User: The target is a helix-turn-helix domain-containing protein from Hyphomicrobiales: MLRGISKHQSYDIAETARILRVARGTVARWLKGGLPAIRDRKPYLIQGADLIAFHSERKAPAQKCRLAQCYCFRCHVPRSPALGMADLVIAGGPTGNLQALCEVCTTPMHKRVSLKHLDALRADLDVTIKQAPARITE

The starting binder is a nanobody: QVQLQESGGGLVQAGGSLRLSCKASGILFWDQTMTWYRQAPGKERELVALIDPGGRSATVDSVKGRFTISRDNVQNTVYLEMNNLKPEDTAVYYCNATRLRRRLQYWGQGTQVTVSS

In silico complex, binder last:
Amino acid sequence: MLRGISKHQSYDIAETARILRVARGTVARWLKGGLPAIRDRKPYLIQGADLIAFHSERKAPAQKCRLAQCYCFRCHVPRSPALGMADLVIAGGPTGNLQALCEVCTTPMHKRVSLKHLDALRADLDVTIKQAPARITE
Amino acid sequence: QVQLQESGGGLVQAGGSLRLSCKASGILFWDQTMTWYRQAPGKERELVALIDPGGRSATVDSVKGRFTISRDNVQNTVYLEMNNLKPEDTAVYYCNATRLRRRLQYWGQGTQVTVSS
């Protein structure tokens, strides 16, 4: 995923920014955000393995949401609905929009789901069905 | 202008009761999922209770049986009835209104609840 970075090499901030085609301030924010560096002398060195691991964590493949989970944009992981409560908004097609609050951070979460899975959803969640707004055109 | 105004907090002895209110203006109250949150000093804000537009409600396990959330859609007000209060319930309590379909959230300013031993 990180083109131009070798896990066996170290890079200073300027090299990291140049190779990854980002601003130096972006790399500085990564260091503040938990990117490890060798800091016993200047310039600080960032190991390629740590760059790869840091970006893999932040860009880890989206864990597949289980049916009763939604991706939370604030937590950056799949989360269950707060208190097991969700709305399912339908508009006459084979899918609906599952809507809930994140159980951890309370950010609104949405997920499109197939209505054929409604019974399975209701096995795990307290689902209230709602109709989309009544502006339906034929 | 959207406003959520919490009230009813205060100092109460352990085992006592309080009723928090959150009056809303400037929103479509009937379509809001209303929640109460609390934040103790040095801790993250945590969900306490939720009530949806239709009156479906729940509370977190730590307050189950002690706290009850309810709403009055005529008065545009959500309530948190708190019974058998414990020192661990000491926090600033915040009201939140969320229109889930629009991903719109509004927060109140909070009301302090202090439970003494």

Where do they meet?

Reply: Mostly on the target's strands. The binder's CDR2 lies by target Met85, Asp87, Asp126 and Thr128, and by Leu83 in a loop. CDR3 covers target Gln99 to Leu101, Pro108 and His110. Numbering runs sequentially along each chain, without an antibody scheme. All structures and binding effects here are computed, not measured.

User: Suppose the first step changes binder Ala58 to Lys. What would happen to binding?

Reply: It would likely improve. This CDR2 alanine only rests against target Leu83. Lysine also reaches Met85 and Asp126, hydrogen-bonds to the Leu83 backbone and forms a salt bridge with Asp126. Its long stem and charged tip seem to suit a greasy patch bordered by an acid. This design becomes the incumbent, the best so far, on which edits are made and judged.

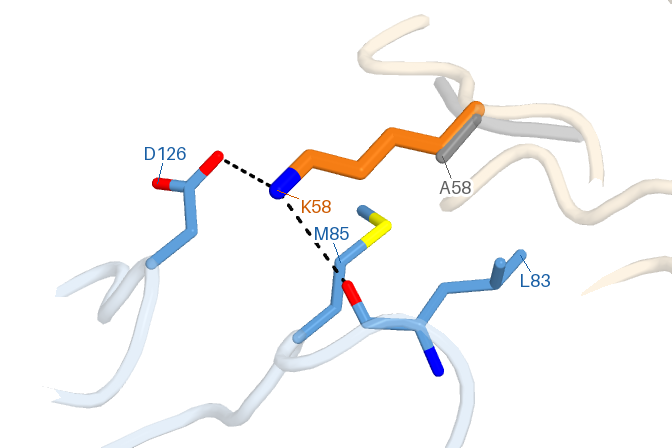
Ala58 to Lys beside target Leu83, Met85 and Asp126, with the old side chain gray, the new one orange and target residues blue. Throughout, dashed lines are the polar contacts of just the one model drawn; only those that persist from model to model count as bonds in the text.

User: Which direction does binding move with Gly55 to Asp?

Reply: Nowhere; the prediction stays about flat. Neither residue makes a lasting target contact from this CDR2 position, so the incumbent stays.

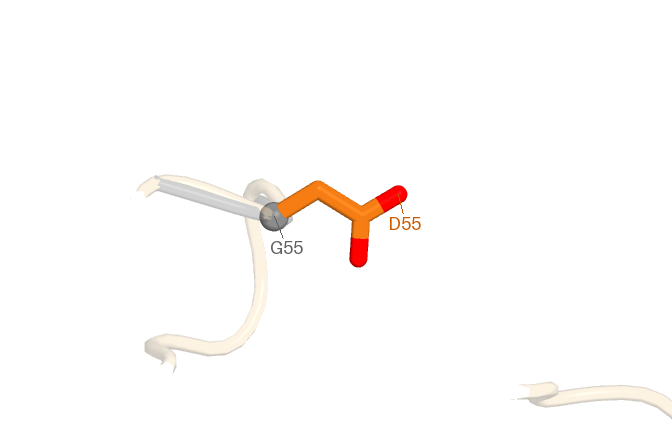
Gly55 to Asp, with no target residue near enough to draw.

User: Judge Thr98 to Tyr in CDR3: does binding drop?

Reply: Yes, it is predicted to drop sharply. Threonine sits against target Leu101, while the tyrosine variant has no reliable bound arrangement. The ring may be too bulky for the space.

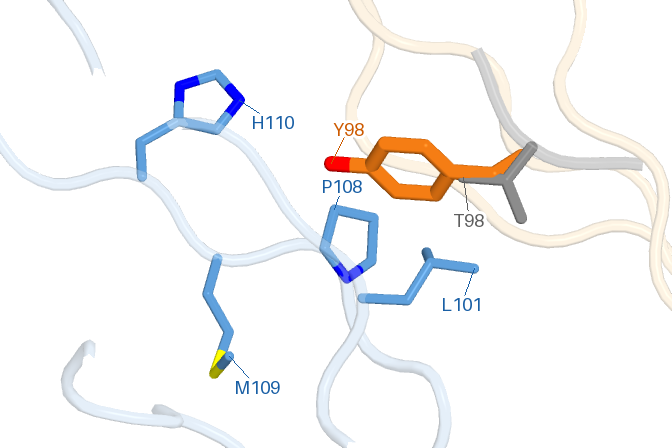
Thr98 to Tyr, overlaid on the earlier pose near target Leu101, Pro108 and His110.

User: After Leu100 to Phe, also in CDR3, does binding go down?

Reply: Yes, far down in the model. Leucine nestles against target Gln99, Ala100 and Leu101, and its backbone hydrogen-bonds to His110. Phenylalanine keeps that packing and adds Pro108, but the hydrogen bond goes, as does binder Arg103's contact with His110. The larger ring probably disturbs a close fit.

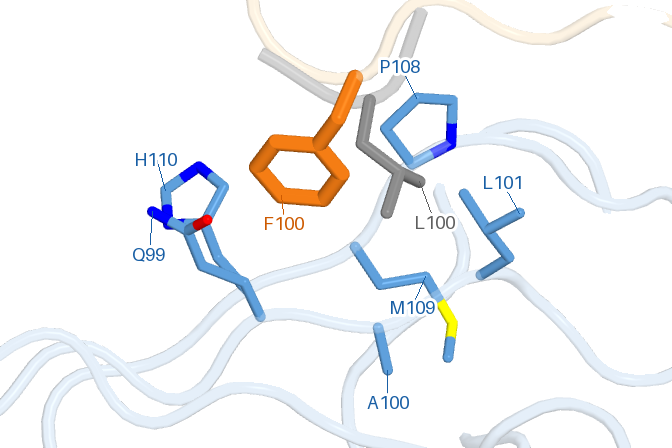
Leu100 to Phe among target Gln99, Ala100, Leu101, Pro108 and His110.

User: Would Pro53 to Val in CDR2 count as affinity-maturing?

Reply: No, predicted affinity stays about flat. Both nonpolar side chains merely graze target Lys130, and neither can pair with its amino group. Proline stays.

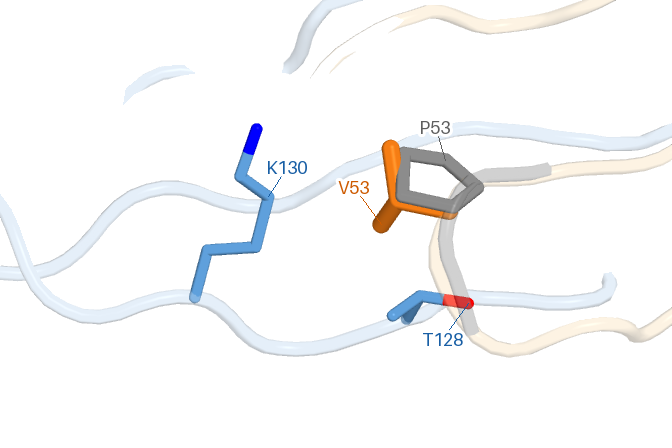
Pro53 to Val near target Thr128 and Lys130.

User: Is Arg103 to His a gain-of-binding edit?

Reply: No, it is expected to lose binding. This CDR3 arginine lies against target Pro108 and His110. Histidine, shorter and mostly uncharged, keeps only Pro108, which suggests that reach matters.

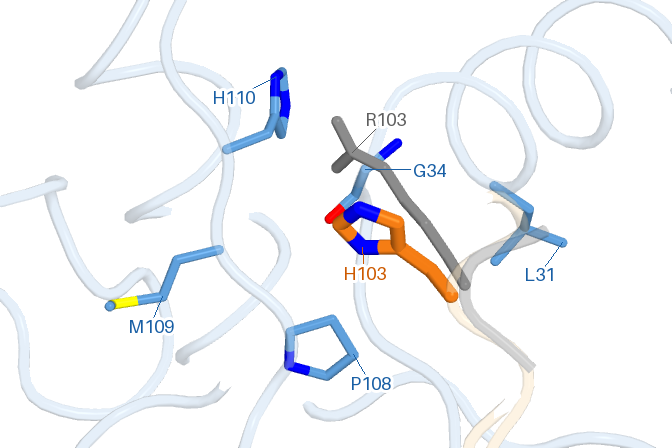
Arg103 to His near target Pro108, Met109 and His110.

User: Suppose Lys58 to Val and Thr98 to Val come together. What happens?

Reply: Binding would probably weaken greatly. Valine cannot form Lys58's salt bridge with target Asp126, and it lacks the hydroxyl of Thr98, which sits by target Leu101. No trustworthy pose emerges, and this step alone cannot divide the blame.

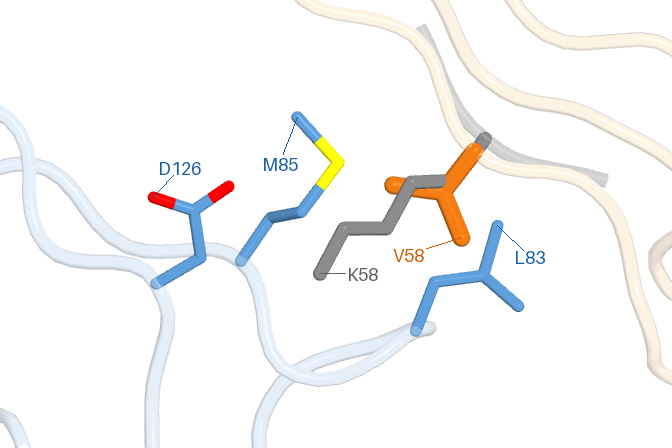
Lys58 to Val, one edit of the pair, beside target Leu83, Met85 and Asp126.

User: Which way does binding move with Leu100 to Ser?

Reply: Steeply downward, by prediction. Small, polar serine holds none of leucine's contacts with target Gln99 to Leu101 or His110. The binder shifts: its Thr98 trades target Leu101 for Pro108, and its Arg103 leaves His110. Leucine appears to anchor the loop.

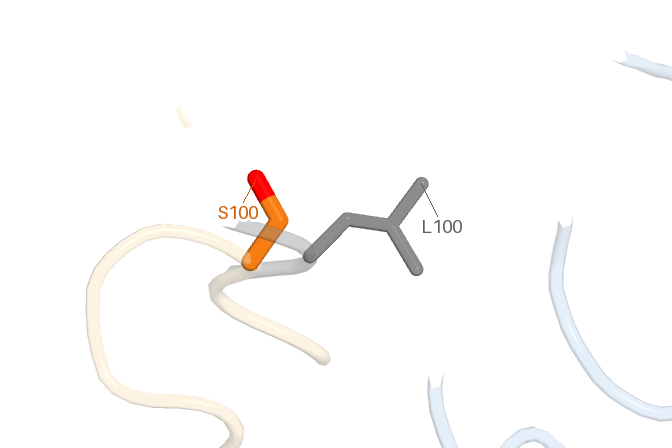
Leu100 to Ser, with no target residue close enough to show.

User: Judge Thr33 to Ile in CDR1: does binding drop?

Reply: Yes, modelled binding drops. Both residues only brush target Leu101, and binder Leu100 even gains contact with target Pro108. The contacts do not explain the loss.

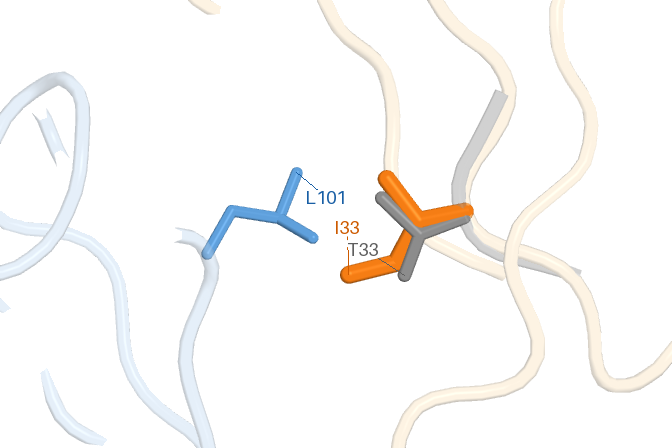
Thr33 to Ile near target Leu101.

User: Does binding go down after Arg103 to Lys?

Reply: No, it is predicted to stay about level. Unlike histidine, lysine preserves contact with both target Pro108 and His110, so a long, positive side chain seems sufficient. The incumbent keeps arginine.

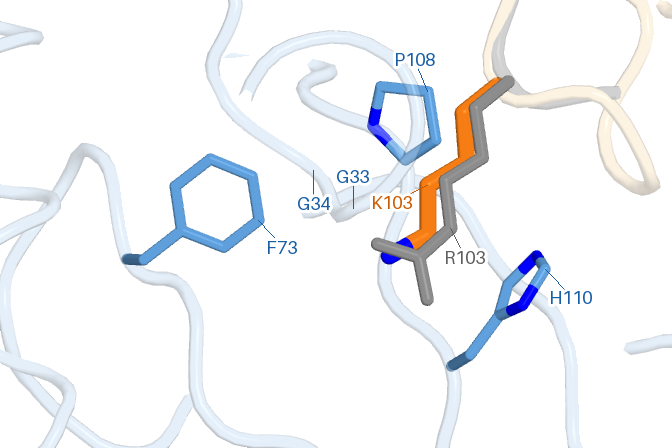
Arg103 to Lys near target Phe73, Pro108 and His110.

User: Would Lys58 to Val by itself mature affinity?

Reply: No, it severely erodes predicted affinity. The incumbent's grip on target Leu83, Met85 and Asp126 gives way to no dependable pose, so this edit alone could account for the earlier pair's result. Since alanine supports a pose without the salt bridge, valine's branched shape may also fit poorly.

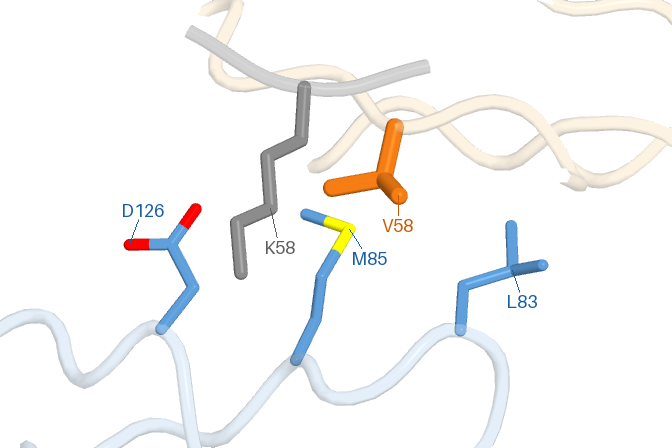
Lys58 to Val beside target Leu83, Met85 and Asp126.

User: Should Pro53 to Thr be considered a gain-of-binding edit?

Reply: Yes, it gains binding in the model. Where proline only skims target Lys130, threonine hydrogen-bonds to it. Similarly shaped valine makes no real difference, so the hydroxyl is the likely cause. Thr53 joins Lys58 in the incumbent.

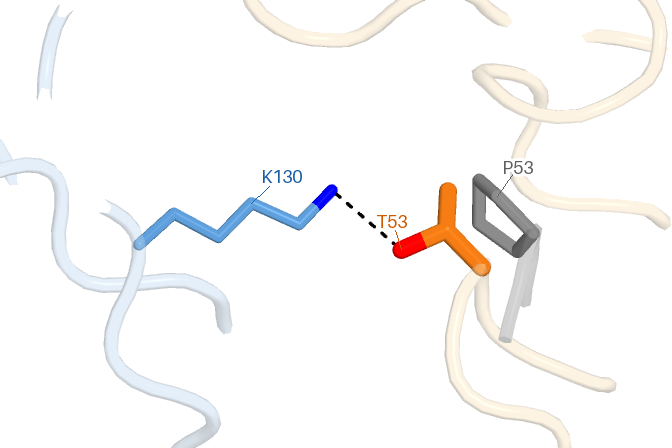
Pro53 to Thr beside target Lys130.

User: Suppose the next step combines Ser57 to Arg with Arg101 to Ile. What happens?

Reply: Probably little change in binding. Either residue at CDR2 position 57 hardly reaches target Met85. In CDR3, Ile101 keeps arginine's backbone hydrogen bond to target Gln99 and its contact with Pro133, and adds packing against Gln99 and Ile136. Binder Leu28 and Arg99 also pick up the target's tail. These additions bring no net gain, and neither edit is kept.

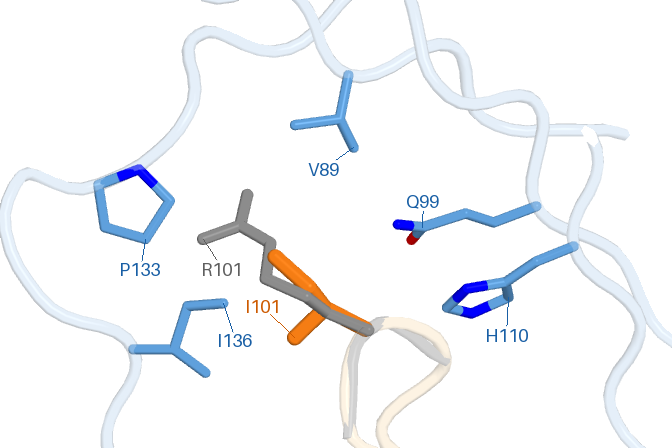
Arg101 to Ile, one edit of the pair, near target Gln99, Pro133 and Ile136.

User: Which direction does binding take with Asp52 to Gln plus Leu100 to Ile?

Reply: Far downward, as computed. In CDR2, Gln52 removes a negative charge near target Asp87, keeps the Met85 and Thr128 contacts, and hydrogen-bonds to the Ala86 backbone. Ile100 retains leucine's packing and adds target Pro108, but loses the backbone bond to His110. The binder shifts, and its Arg101 lets go of target Gln99 and Pro133. Other edits at 100 make isoleucine the suspect, but it is not isolated.

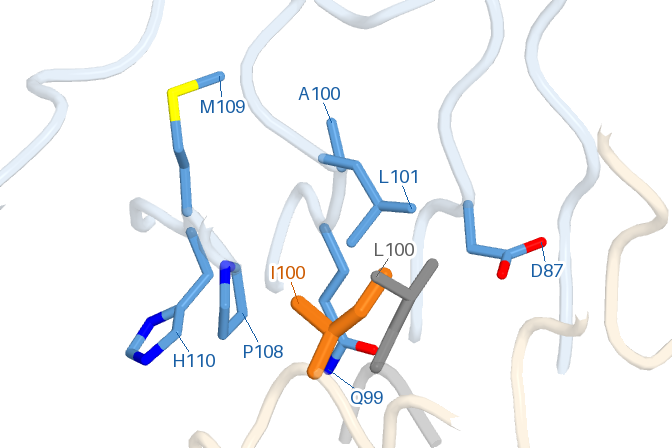
Leu100 to Ile, one edit of the pair, among target Gln99, Ala100, Leu101, Pro108 and His110.

User: Judge Asp52 to Asn with Gly54 to Arg: does binding drop?

Reply: No, it is predicted to climb. Asn52 gives up contact with target Met85 but keeps the Thr128 hydrogen bond, without a like charge facing Asp87. Arg54, also in CDR2, leans on Thr128, where glycine has no lasting contact. Binder Leu100 gains target Pro108, while binder Arg56 loses some contact with Asp126 and Thr128, and Lys58 loses its bond to the Leu83 backbone. A less negative loop plausibly suits this acidic patch, though neither edit can be credited alone. Both enter the incumbent.

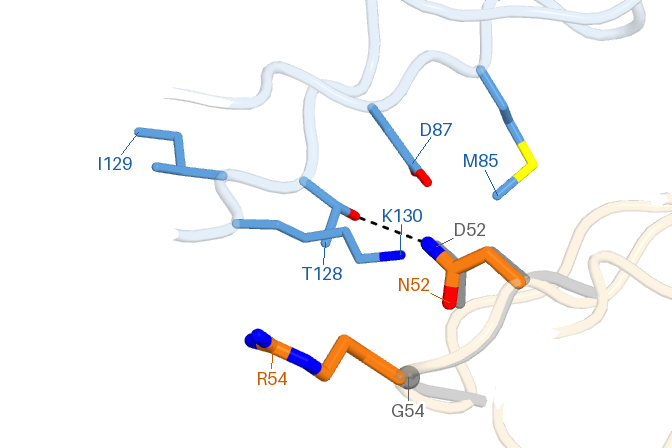
Asp52 to Asn and Gly54 to Arg near target Met85, Asp87, Thr128 and Lys130.

User: After Thr59 to Tyr with Leu100 to Asn, does binding go down?

Reply: Yes, it is expected to fall a long way. CDR2 position 59 just grazes target Leu83 either way. Asn100 keeps the backbone bond to target His110 and adds hydrogen bonds to His110 and the Ala100 backbone, but no longer packs against Ala100, Leu101 or Pro108. Polar bonds seem a poor substitute for leucine's nonpolar fit, although tyrosine may share the blame.

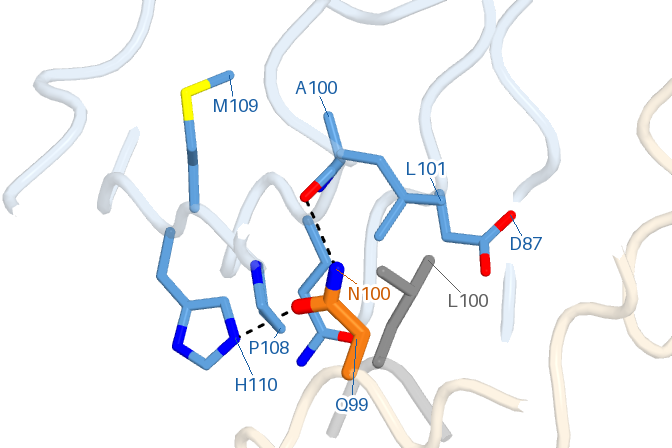
Leu100 to Asn, one edit of the pair, among target Gln99, Ala100, Leu101, Pro108 and His110.

User: Which design is best overall?

Reply: The incumbent carrying Asn52, Thr53, Arg54 and Lys58: QVQLQESGGGLVQAGGSLRLSCKASGILFWDQTMTWYRQAPGKERELVALINTRGRSKTVDSVKGRFTISRDNVQNTVYLEMNNLKPEDTAVYYCNATRLRRRLQYWGQGTQVTVSS

It is predicted to bind far better than the start, with a confidently modelled interface.

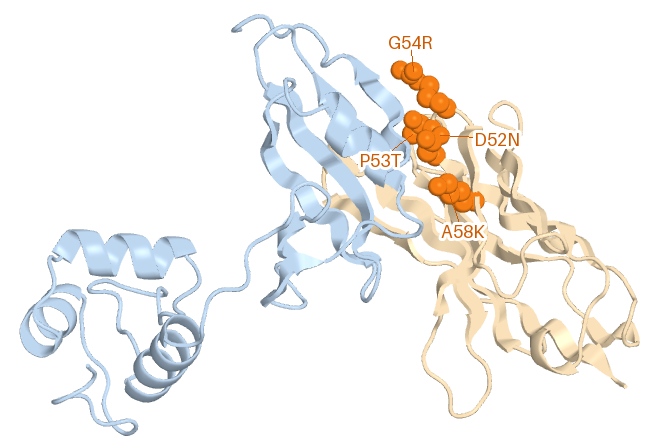
The final complex, with the target pale blue, the binder pale orange and side chains that differ from the start as orange spheres.

User: What does this target want from a binder?

Reply: In CDR2, the predictions favor a long, positive Lys58 spanning target Leu83 and Met85 to reach Asp126, which binder Arg56 also pairs with. They favor a hydroxyl at 53 for target Lys130, which also forms a salt bridge with binder Asp31, and neutral Asn52 together with Arg54 at target Thr128.

In CDR3, they favor leucine at 100 against target Gln99 to Leu101, compact threonine at 98, and arginine or lysine at 103 across target Pro108 and His110. They argue against valine at 58, tyrosine at 98, histidine at 103 and isoleucine at 33, and against giving up Leu100, since every variant that replaces it fares far worse.